# An antibody Fv against a Brevundimonas RelE/ParE toxin

The starting design is an antibody Fv that finds no well-defined modelled position on its target, a RelE/ParE family toxin from a Brevundimonas type II toxin-antitoxin system. All structures and effects on binding here are computed, not measured.

Target: MRQVRWSKEARDAQRDWLDHLEGIDPRLTDRALAENEALSLRAGAGPFRFRPSRWRGLREASLVRWRKIIVFQVLGDEVLIISFYDARQDLTGVQPVPESN

Starting design: VH: EVQLVQSGAEVKKPGASVKVSCKASGYTFTASAMHWVRQAPGQGLEWIGGIDPKDGETKYRRKFQGRVTMTADTSTSTVYMELSSLRSEDTAVYYCTRERPLFGSYRFNYWGQGTLVTVSS VL: DVQVTQSPSSLSASVGDRVTITCRSSQSVTSIFGEDPLSWYLHKPGKAPQLLIYGAEHRKSGVPDRFSGSGSGTDFTLTISSLQPEDFATYYCLQAQNLPGTFGQGTKVEIK

Here is the predicted structure of the unmutated complex.
């Protein structure tokens, strides 16, 4: 199983989202956290069954209930989640920045 | 609305045990670990330990290891902390608090009202 | 064992003053995610502690914007930009990277 990491950009986006849910109802936050964790584990588990993203060389997975998309890359023994977007967001001109090492 | 409601004040003699309860509502009980923090008179806050109610796994601060037991009852959404071999220095207000983890940025965002435990001869 | 030391142990200030409290950890508290699980709490006698800042710099919803947190690794700061009468309290930092978590010893803030 690959180790899953999150970029600062993706962590910040998720934090803002979860803080919003917490203000509405902590039980929504609880469910969102559980689904987000499960999706992260699937991304690390391989074989990868997730669709290619709209950005070459990247993959994406959806939290359909929440209309959120994670964008990630596979880096040997790691999976890096590099972006966390709202599925309704206009991403024209947006370019997720993969990490190199 | 998250609520953590603790059991009432207790007076105990040295050498006895005390068991404090913390009933949770307003969130998914198994989604977060529960922690216990105390404050003795004139002292600061001191973390005692925590329990993950999903699997009952516990972690205790070393100075309490062997004297503290934490348990969770998912059917009643209640966490218990039992402290044995009580000493006068165990006199304190005991709080339960829920953690909210996010990428290692853990926080205790909800607290019980506190339970005064007095240990006196 | 991670030790956490707050400074100062107490201070006196006037309404409107800028107040700075520091928290130093004996080990880096930075997680594998690059976050610092360092939080700040306000505590008044007879009440439960109240969360102000989490993740070193993130203000809890509903906390006035005069409270801010900063720092990383081992050195952290809570700043109150303009002290108000209701800010009389003891302030604690907590590191939670290395469980069991460690509270600082507290900083009592008194109005002059």
């Amino acid at each position: 199983m690959r180790q899953v990491r999150w970029s600062k950009e993706a962590r910040d986006a998720q934090r803002d989202w979860l803080d919003h849910l917490e203000g509405i109802d902590p039980r929504l936050t609880d469910r969102a956290l559980a689904e987000n964790e499960a999706l992260s584990l699937r991304a690390g588990a391989g074989p990868f069954r997730f669709r290619p993203s709209r950005w070459r060389g990247l993959r994406e997975a959806s939290l359909v209930r929440w209309r959120k998309i994670i964008v990630f890359q596979v880096l040997g023994d790691e999976v890096l989640i590099i972006s966390f977007y709202d599925a309704r967001q206009d991403l024209t001109g947006v370019q997720p920045v993969p990490e190199s090492n | 609305e998250v609520q953590l409601v603790q059991s009432g004040a207790e007076v105990k003699k040295p050498g006895a045990s005390v068991k404090v309860s913390c009933k949770a509502s307003g969130y998914t009980f198994t989604a977060s670990a529960m922690h216990w923090v105390r404050q003795a008179p004139g002292q600061g806050l001191e973390w005692i330990g925590g329990i993950d109610p999903k699997d009952g796994e516990t972690k205790y601060r070393r100075k309490f290891q062997g004297r503290v037991t934490m348990t969770a009852d998912t059917s009643t959404s209640t966490v218990y902390m039992e402290l044995s071999s009580l000493r006068s220095e165990d006199t304190a207000v005991y709080y339960c608090t829920r953690e909210r983890p996010l990428f290692g940025s853990y926080r205790f965002n909800y607290w019980g009202q506190g339970t005064l435990v007095t240990v006196s001869s | 064992d991670v030790q956490v030391t707050q400074s100062p142990s107490s201070l006196s200030a006037s309404v409107g003053d800028r107040v700075t409290i520091t928290c130093r950890s004996s080990q880096s508290v930075t997680s594998i995610f690059g976050e610092d699980p360092l939080s700040w709490y306000l505590h008044k006698p007879g009440k439960a502690p109240q969360l102000l800042i989490y993740g070193a710099e993130h203000r809890k919803s509903g906390v006035p914007d005069r409270f801010s947190g900063s720092g990383s690794g081992t050195d952290f700061t809570l700043t109150i930009s303009s002290l108000q009468p209701e800010d009389f309290a003891t302030y604690y930092c907590l590191q939670a990277q290395n469980l069991p978590g460690t509270f600082g010893q507290g900083t009592k803030v008194e109005i002059k």

Numbering is sequential along each chain. Antibody residues are marked heavy or light, and all others are the target's. Each variant is made from, and compared with, the best so far, called the working design.

## Heavy CDR3 and the surrounding loops

Problem: Does heavy F103L leave the target bound more firmly than the working design does?

Solution: No, less firmly, the prediction says. Leucine keeps this CDR3 position hydrophobic but gives up the aromatic ring, which may offer a better packing surface. Neither design sits reliably enough to confirm that.

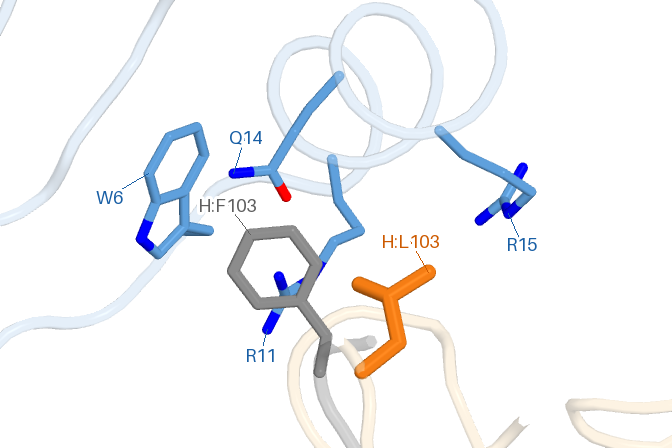
Heavy F103L, with the old side chain gray, the new one orange, and target Trp6, Arg11, Gln14 and Arg15 blue. Only one of the repeated predictions is pictured each time, with dashes for its possible hydrogen bonds; only those that persist from model to model count as bonds in the text.

Problem: Does heavy T28D/light H58F undermine the working design?

Solution: Yes, it undermines predicted binding. Heavy CDR1 gains a negative charge, and light CDR2 loses a ring that can hydrogen-bond. Without a dependable placement, neither change can be singled out.

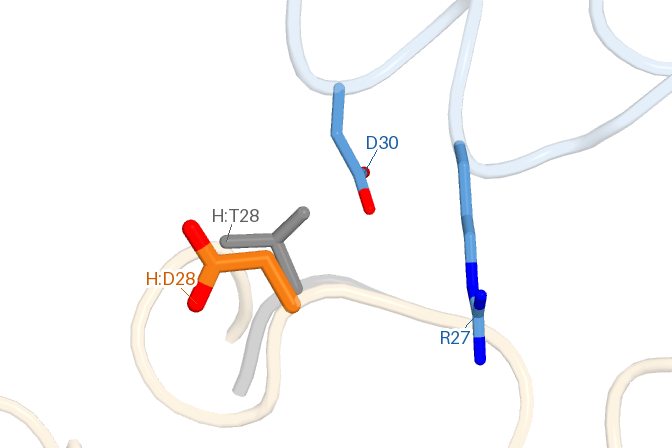
Heavy T28D with target Arg27 and Asp30.

Problem: What is the expected binding outcome of heavy R100Y?

Solution: Probably diminished binding. A neutral ring replaces a flexible, positive CDR3 side chain. The charge may matter, but the complex remains too uncertain to tell.

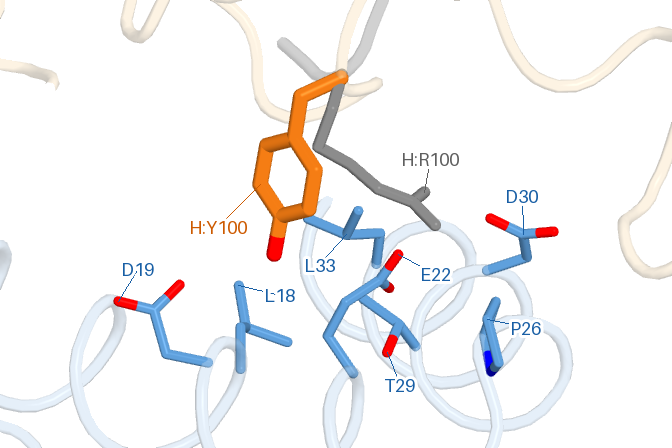
Heavy R100Y with target Glu22, Thr29, Asp30 and Leu33.

Problem: Is it correct to say that heavy L102H/Y110D outperforms the working design?

Solution: No, predicted performance is on par. This variant does take a definite position, with heavy His102 against target Arg15. However, heavy Asp110 lies near target Glu22, and repulsion between the acids may offset any gain. Neither change is kept.

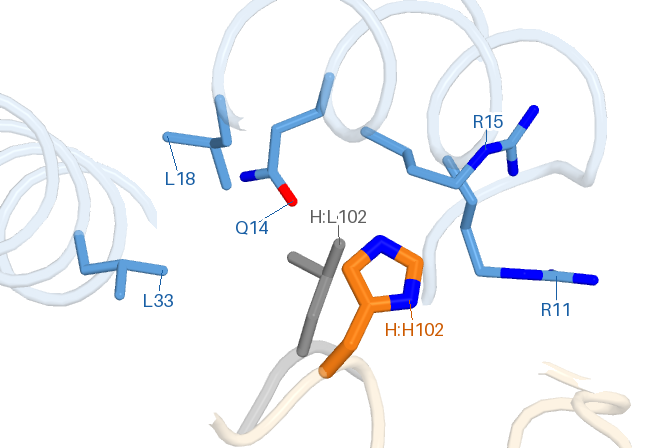
Heavy L102H with target Gln14, Arg15 and Leu18.

Problem: Is the target held more firmly with heavy G26E/light G34E?

Solution: No, the computed hold is weaker. Each CDR1 trades a glycine for an acid, possibly restricting the shapes its backbone can adopt. There are no trustworthy contacts to explain the result.

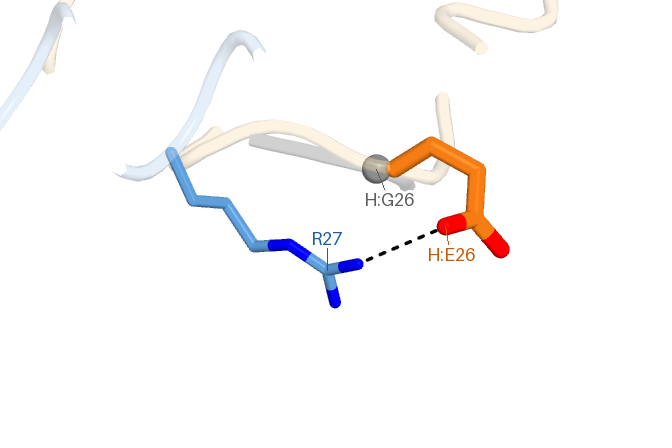
Heavy G26E with target Arg27.

Problem: Does heavy R100I/light F33T undercut the working design?

Solution: Yes, predicted binding falls. Heavy CDR3 again loses an arginine, and light CDR1 loses an aromatic ring. Either loss could be responsible, and the placement stays unresolved.

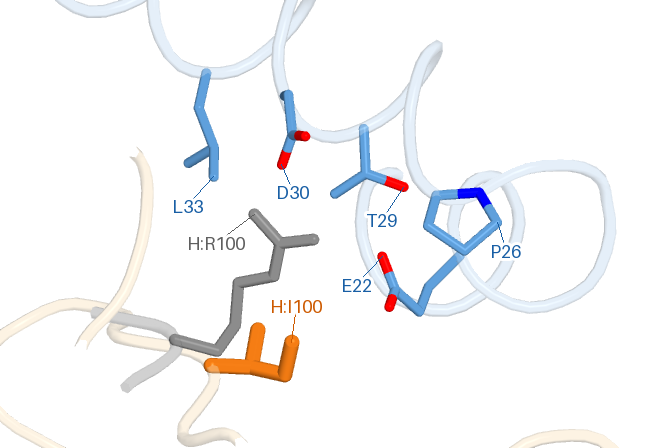
Heavy R100I with target Glu22, Thr29, Asp30 and Leu33.

Problem: What outcome is expected from heavy T28R?

Solution: Probably weaker binding. A long, positive side chain replaces a small hydroxyl-bearing one in CDR1. Threonine may fit better here, though no reliable contacts show why.

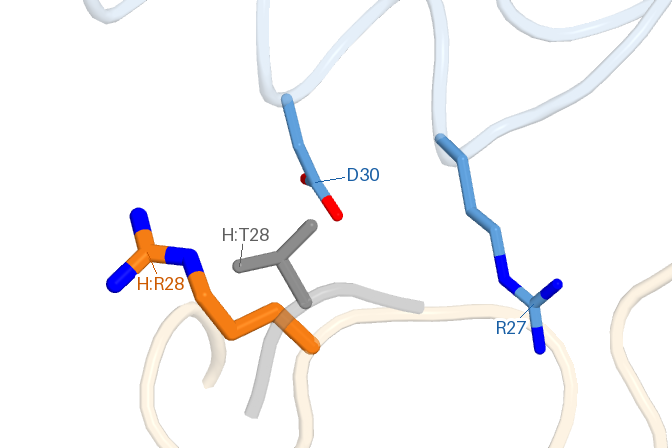
Heavy T28R with target Arg27 and Asp30.

Problem: Would it be fair to say that heavy L102N/light F33Y outperforms the working design?

Solution: Yes, it is predicted to, and it becomes the working design. The previously unsettled Fv now has a defined position. Heavy Asn102 grazes Gln14, Arg15 and Leu18 on a target helix, while light Tyr33 makes a backbone hydrogen bond with target Arg11. Added polarity may suit this charged surface, but the credit cannot be divided between the changes.

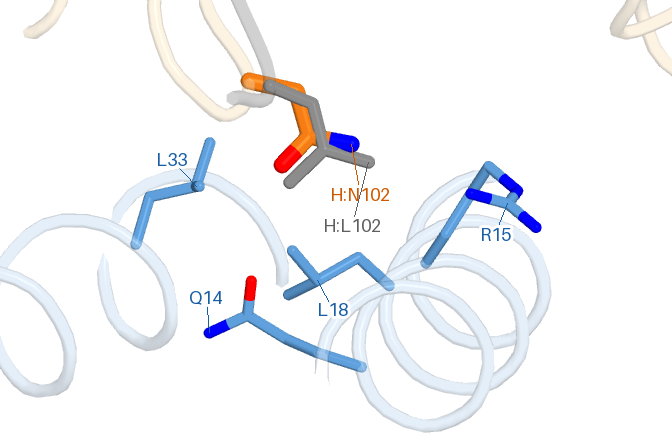
Heavy L102N with target Gln14, Arg15, Leu18 and Leu33.

## The heavy chain and the target's helices

Problem: Does heavy N102R leave the target bound more firmly?

Solution: No, about as firmly in the model, so asparagine stays. Glancing contacts with target Gln14, Arg15 and Leu18 give way to a hydrogen bond with Gln14. The position seems to tolerate polar side chains of quite different lengths.

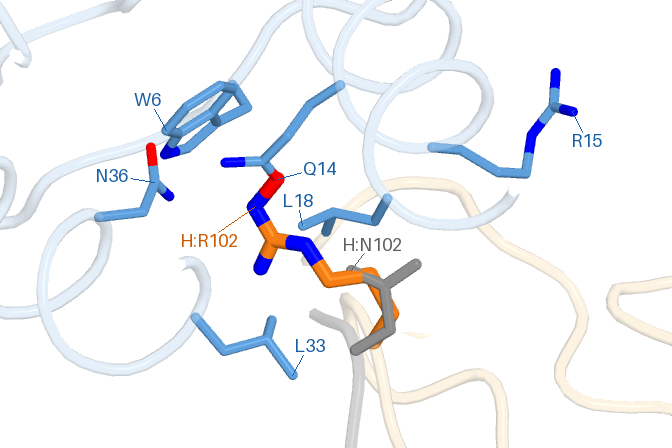
Heavy N102R with target Gln14, Arg15 and Leu18.

Problem: Does heavy R100V undermine what the working design does well?

Solution: Yes, predicted binding drops sharply. Heavy Arg100 forms salt bridges with target Glu22 and Asp30 and rests against Thr29. Valine has neither the charge nor the reach to link those acids, which probably explains why the Fv loses its defined position.

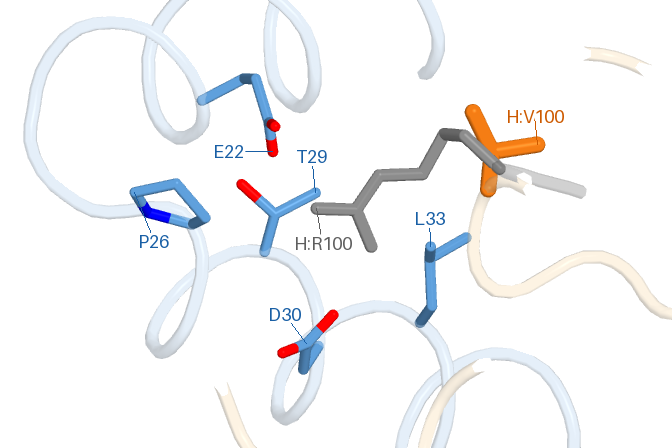
Heavy R100V, overlaid on the earlier design's pose, with target Glu22, Thr29 and Asp30.

Problem: What is the expected effect of heavy T28D/R100Y?

Solution: Probably much weaker binding. Heavy Thr28 nestles against target Asp30, with both side-chain and backbone hydrogen bonds. Aspartate would set acid against acid, while tyrosine would remove the salt bridges of heavy Arg100. No dependable placement survives, and both changes plausibly contribute.

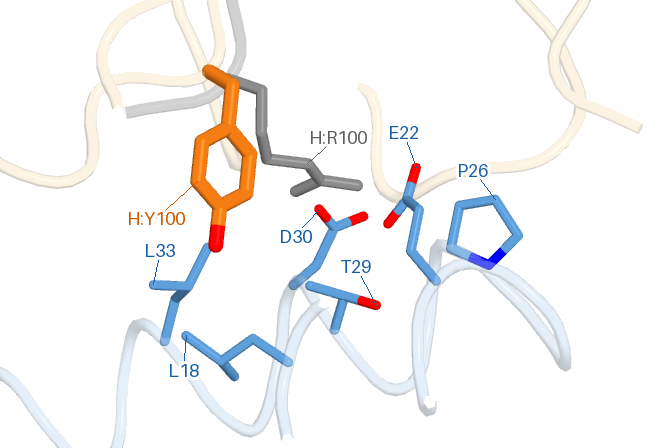
Heavy R100Y, overlaid on the earlier design's pose, with target Glu22, Thr29 and Asp30.

## The CDR3 prolines

Problem: Is it correct that light P100V outperforms the working design?

Solution: Correct, by a wide predicted margin, and the change is carried forward. Neither proline nor valine here touches the target consistently. Elsewhere, heavy Tyr110 now leans on target Glu22, and light Tyr33 on target Trp6. The effect looks indirect: releasing proline's backbone constraint may let nearby loops settle.

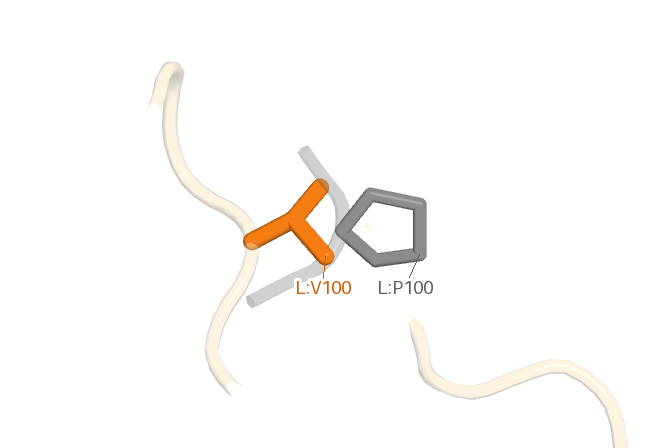
Light P100V, with no target residue near enough to draw.

Problem: Does heavy P101N give a firmer hold on the target?

Solution: Yes, the modelled hold is firmer, and the change joins the working design. Both residues merely brush target Leu33, so contacts do not explain the gain. A freer backbone beside heavy Arg100 is one possibility.

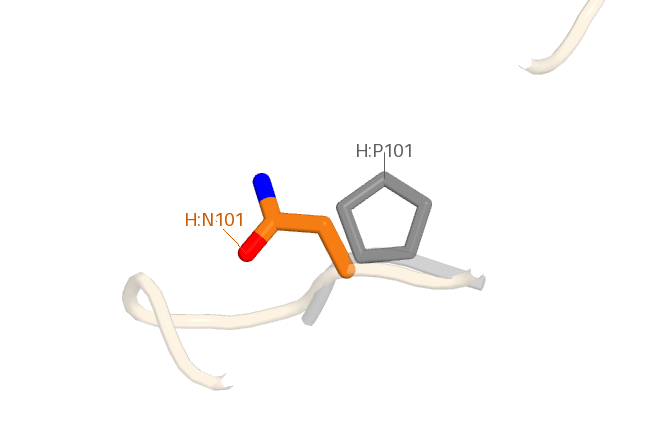
Heavy P101N, with no target residue near enough to draw.

## Around light CDR1 and CDR2

Problem: Does light Y54R/E57Q undermine the working design's strengths?

Solution: Yes, severely, according to the prediction. Light Tyr54, in the framework, lies against target Arg15. Arginine keeps that contact and adds a salt bridge to target Asp19, but brings two positive charges together. Light Gln57 also loses the glutamate's faint contact with target Lys8. Repulsion may outweigh the new bridge, though neither change is tested alone.

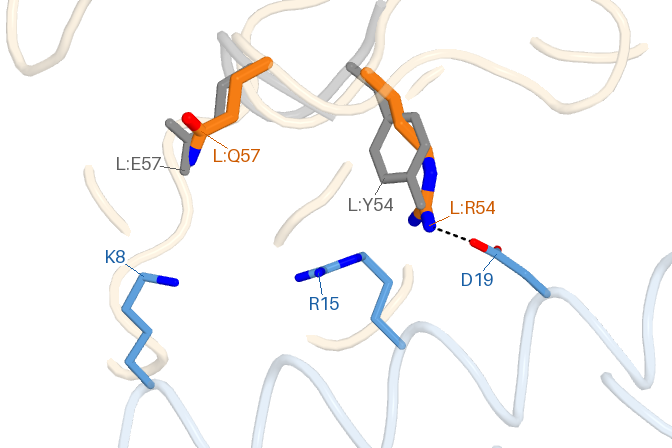
Light Y54R/E57Q with target Lys8, Arg15 and Asp19.

Problem: What binding outcome is expected of heavy R100H?

Solution: Probably greatly diminished binding. Heavy Arg100 bridges target Glu22 and Asp30 while lying along Thr29 and Leu33, and with histidine the placement becomes uncertain. Shorter and mostly neutral, histidine seems to lack what tyrosine, isoleucine and valine also lack: a positive charge on a long arm.

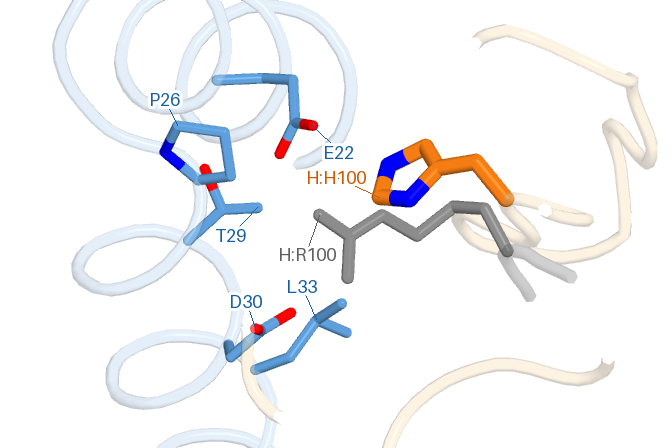
Heavy R100H with target Glu22, Thr29, Asp30 and Leu33.

Problem: Is it true that light I32T outperforms the working design?

Solution: No, computed performance is about level, so isoleucine stays. It only skims target Gln3, and threonine makes no lasting contact, suggesting that this spot contributes little.

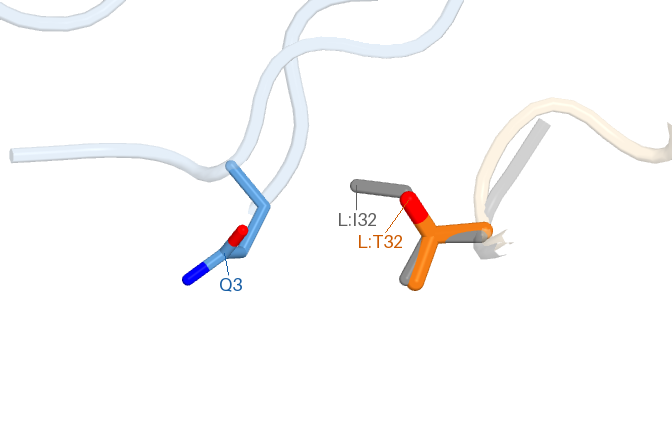
Light I32T with target Gln3.

## The whole interface

The best design carries heavy P101N/L102N and light F33Y/P100V. It is predicted to bind far better than the starting design, with moderate confidence in the modelled interface.

Final design: VH: EVQLVQSGAEVKKPGASVKVSCKASGYTFTASAMHWVRQAPGQGLEWIGGIDPKDGETKYRRKFQGRVTMTADTSTSTVYMELSSLRSEDTAVYYCTRERNNFGSYRFNYWGQGTLVTVSS VL: DVQVTQSPSSLSASVGDRVTITCRSSQSVTSIYGEDPLSWYLHKPGKAPQLLIYGAEHRKSGVPDRFSGSGSGTDFTLTISSLQPEDFATYYCLQAQNLVGTFGQGTKVEIK

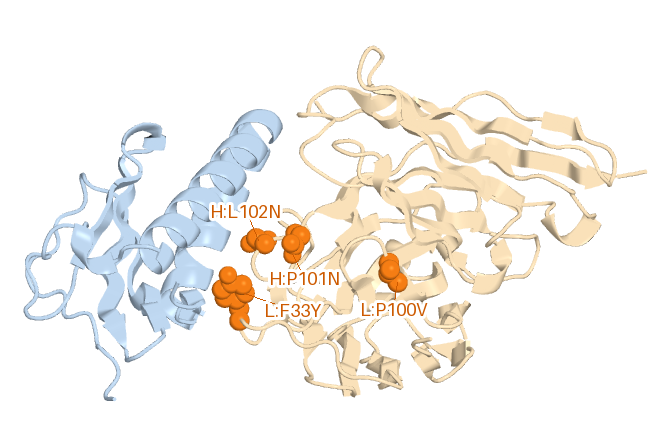
The final complex, with the target pale blue, the binder pale orange, and side chains that differ from the start as orange spheres.

At the target's acidic patch, the predictions favor positive charge and hydrogen-bond donors. Heavy Arg100, the best-supported requirement, spans Glu22 and Asp30. Heavy Arg98 adds a salt bridge to Asp30, heavy Thr28 hydrogen-bonds to the same acid, and heavy Tyr110 hydrogen-bonds to Glu22.

Around target Trp6, Arg11 and Arg15, they favor aromatic rings and an acid. Heavy Phe103 and light Tyr33 meet Trp6 and Arg11, light Tyr54 and light His58 lie against Arg15, and light Glu35 pairs with both arginines. A polar residue suits heavy position 102, beside target Leu18. The predictions also prefer valine at light 100 and asparagine at heavy 101 to proline, despite little or no direct contact.

They argue against replacing heavy Arg100 or heavy Thr28 and against removing the ring of heavy Phe103. More tentatively, since the evidence comes from paired changes, they discourage placing like charges beside target Asp30 or Arg15.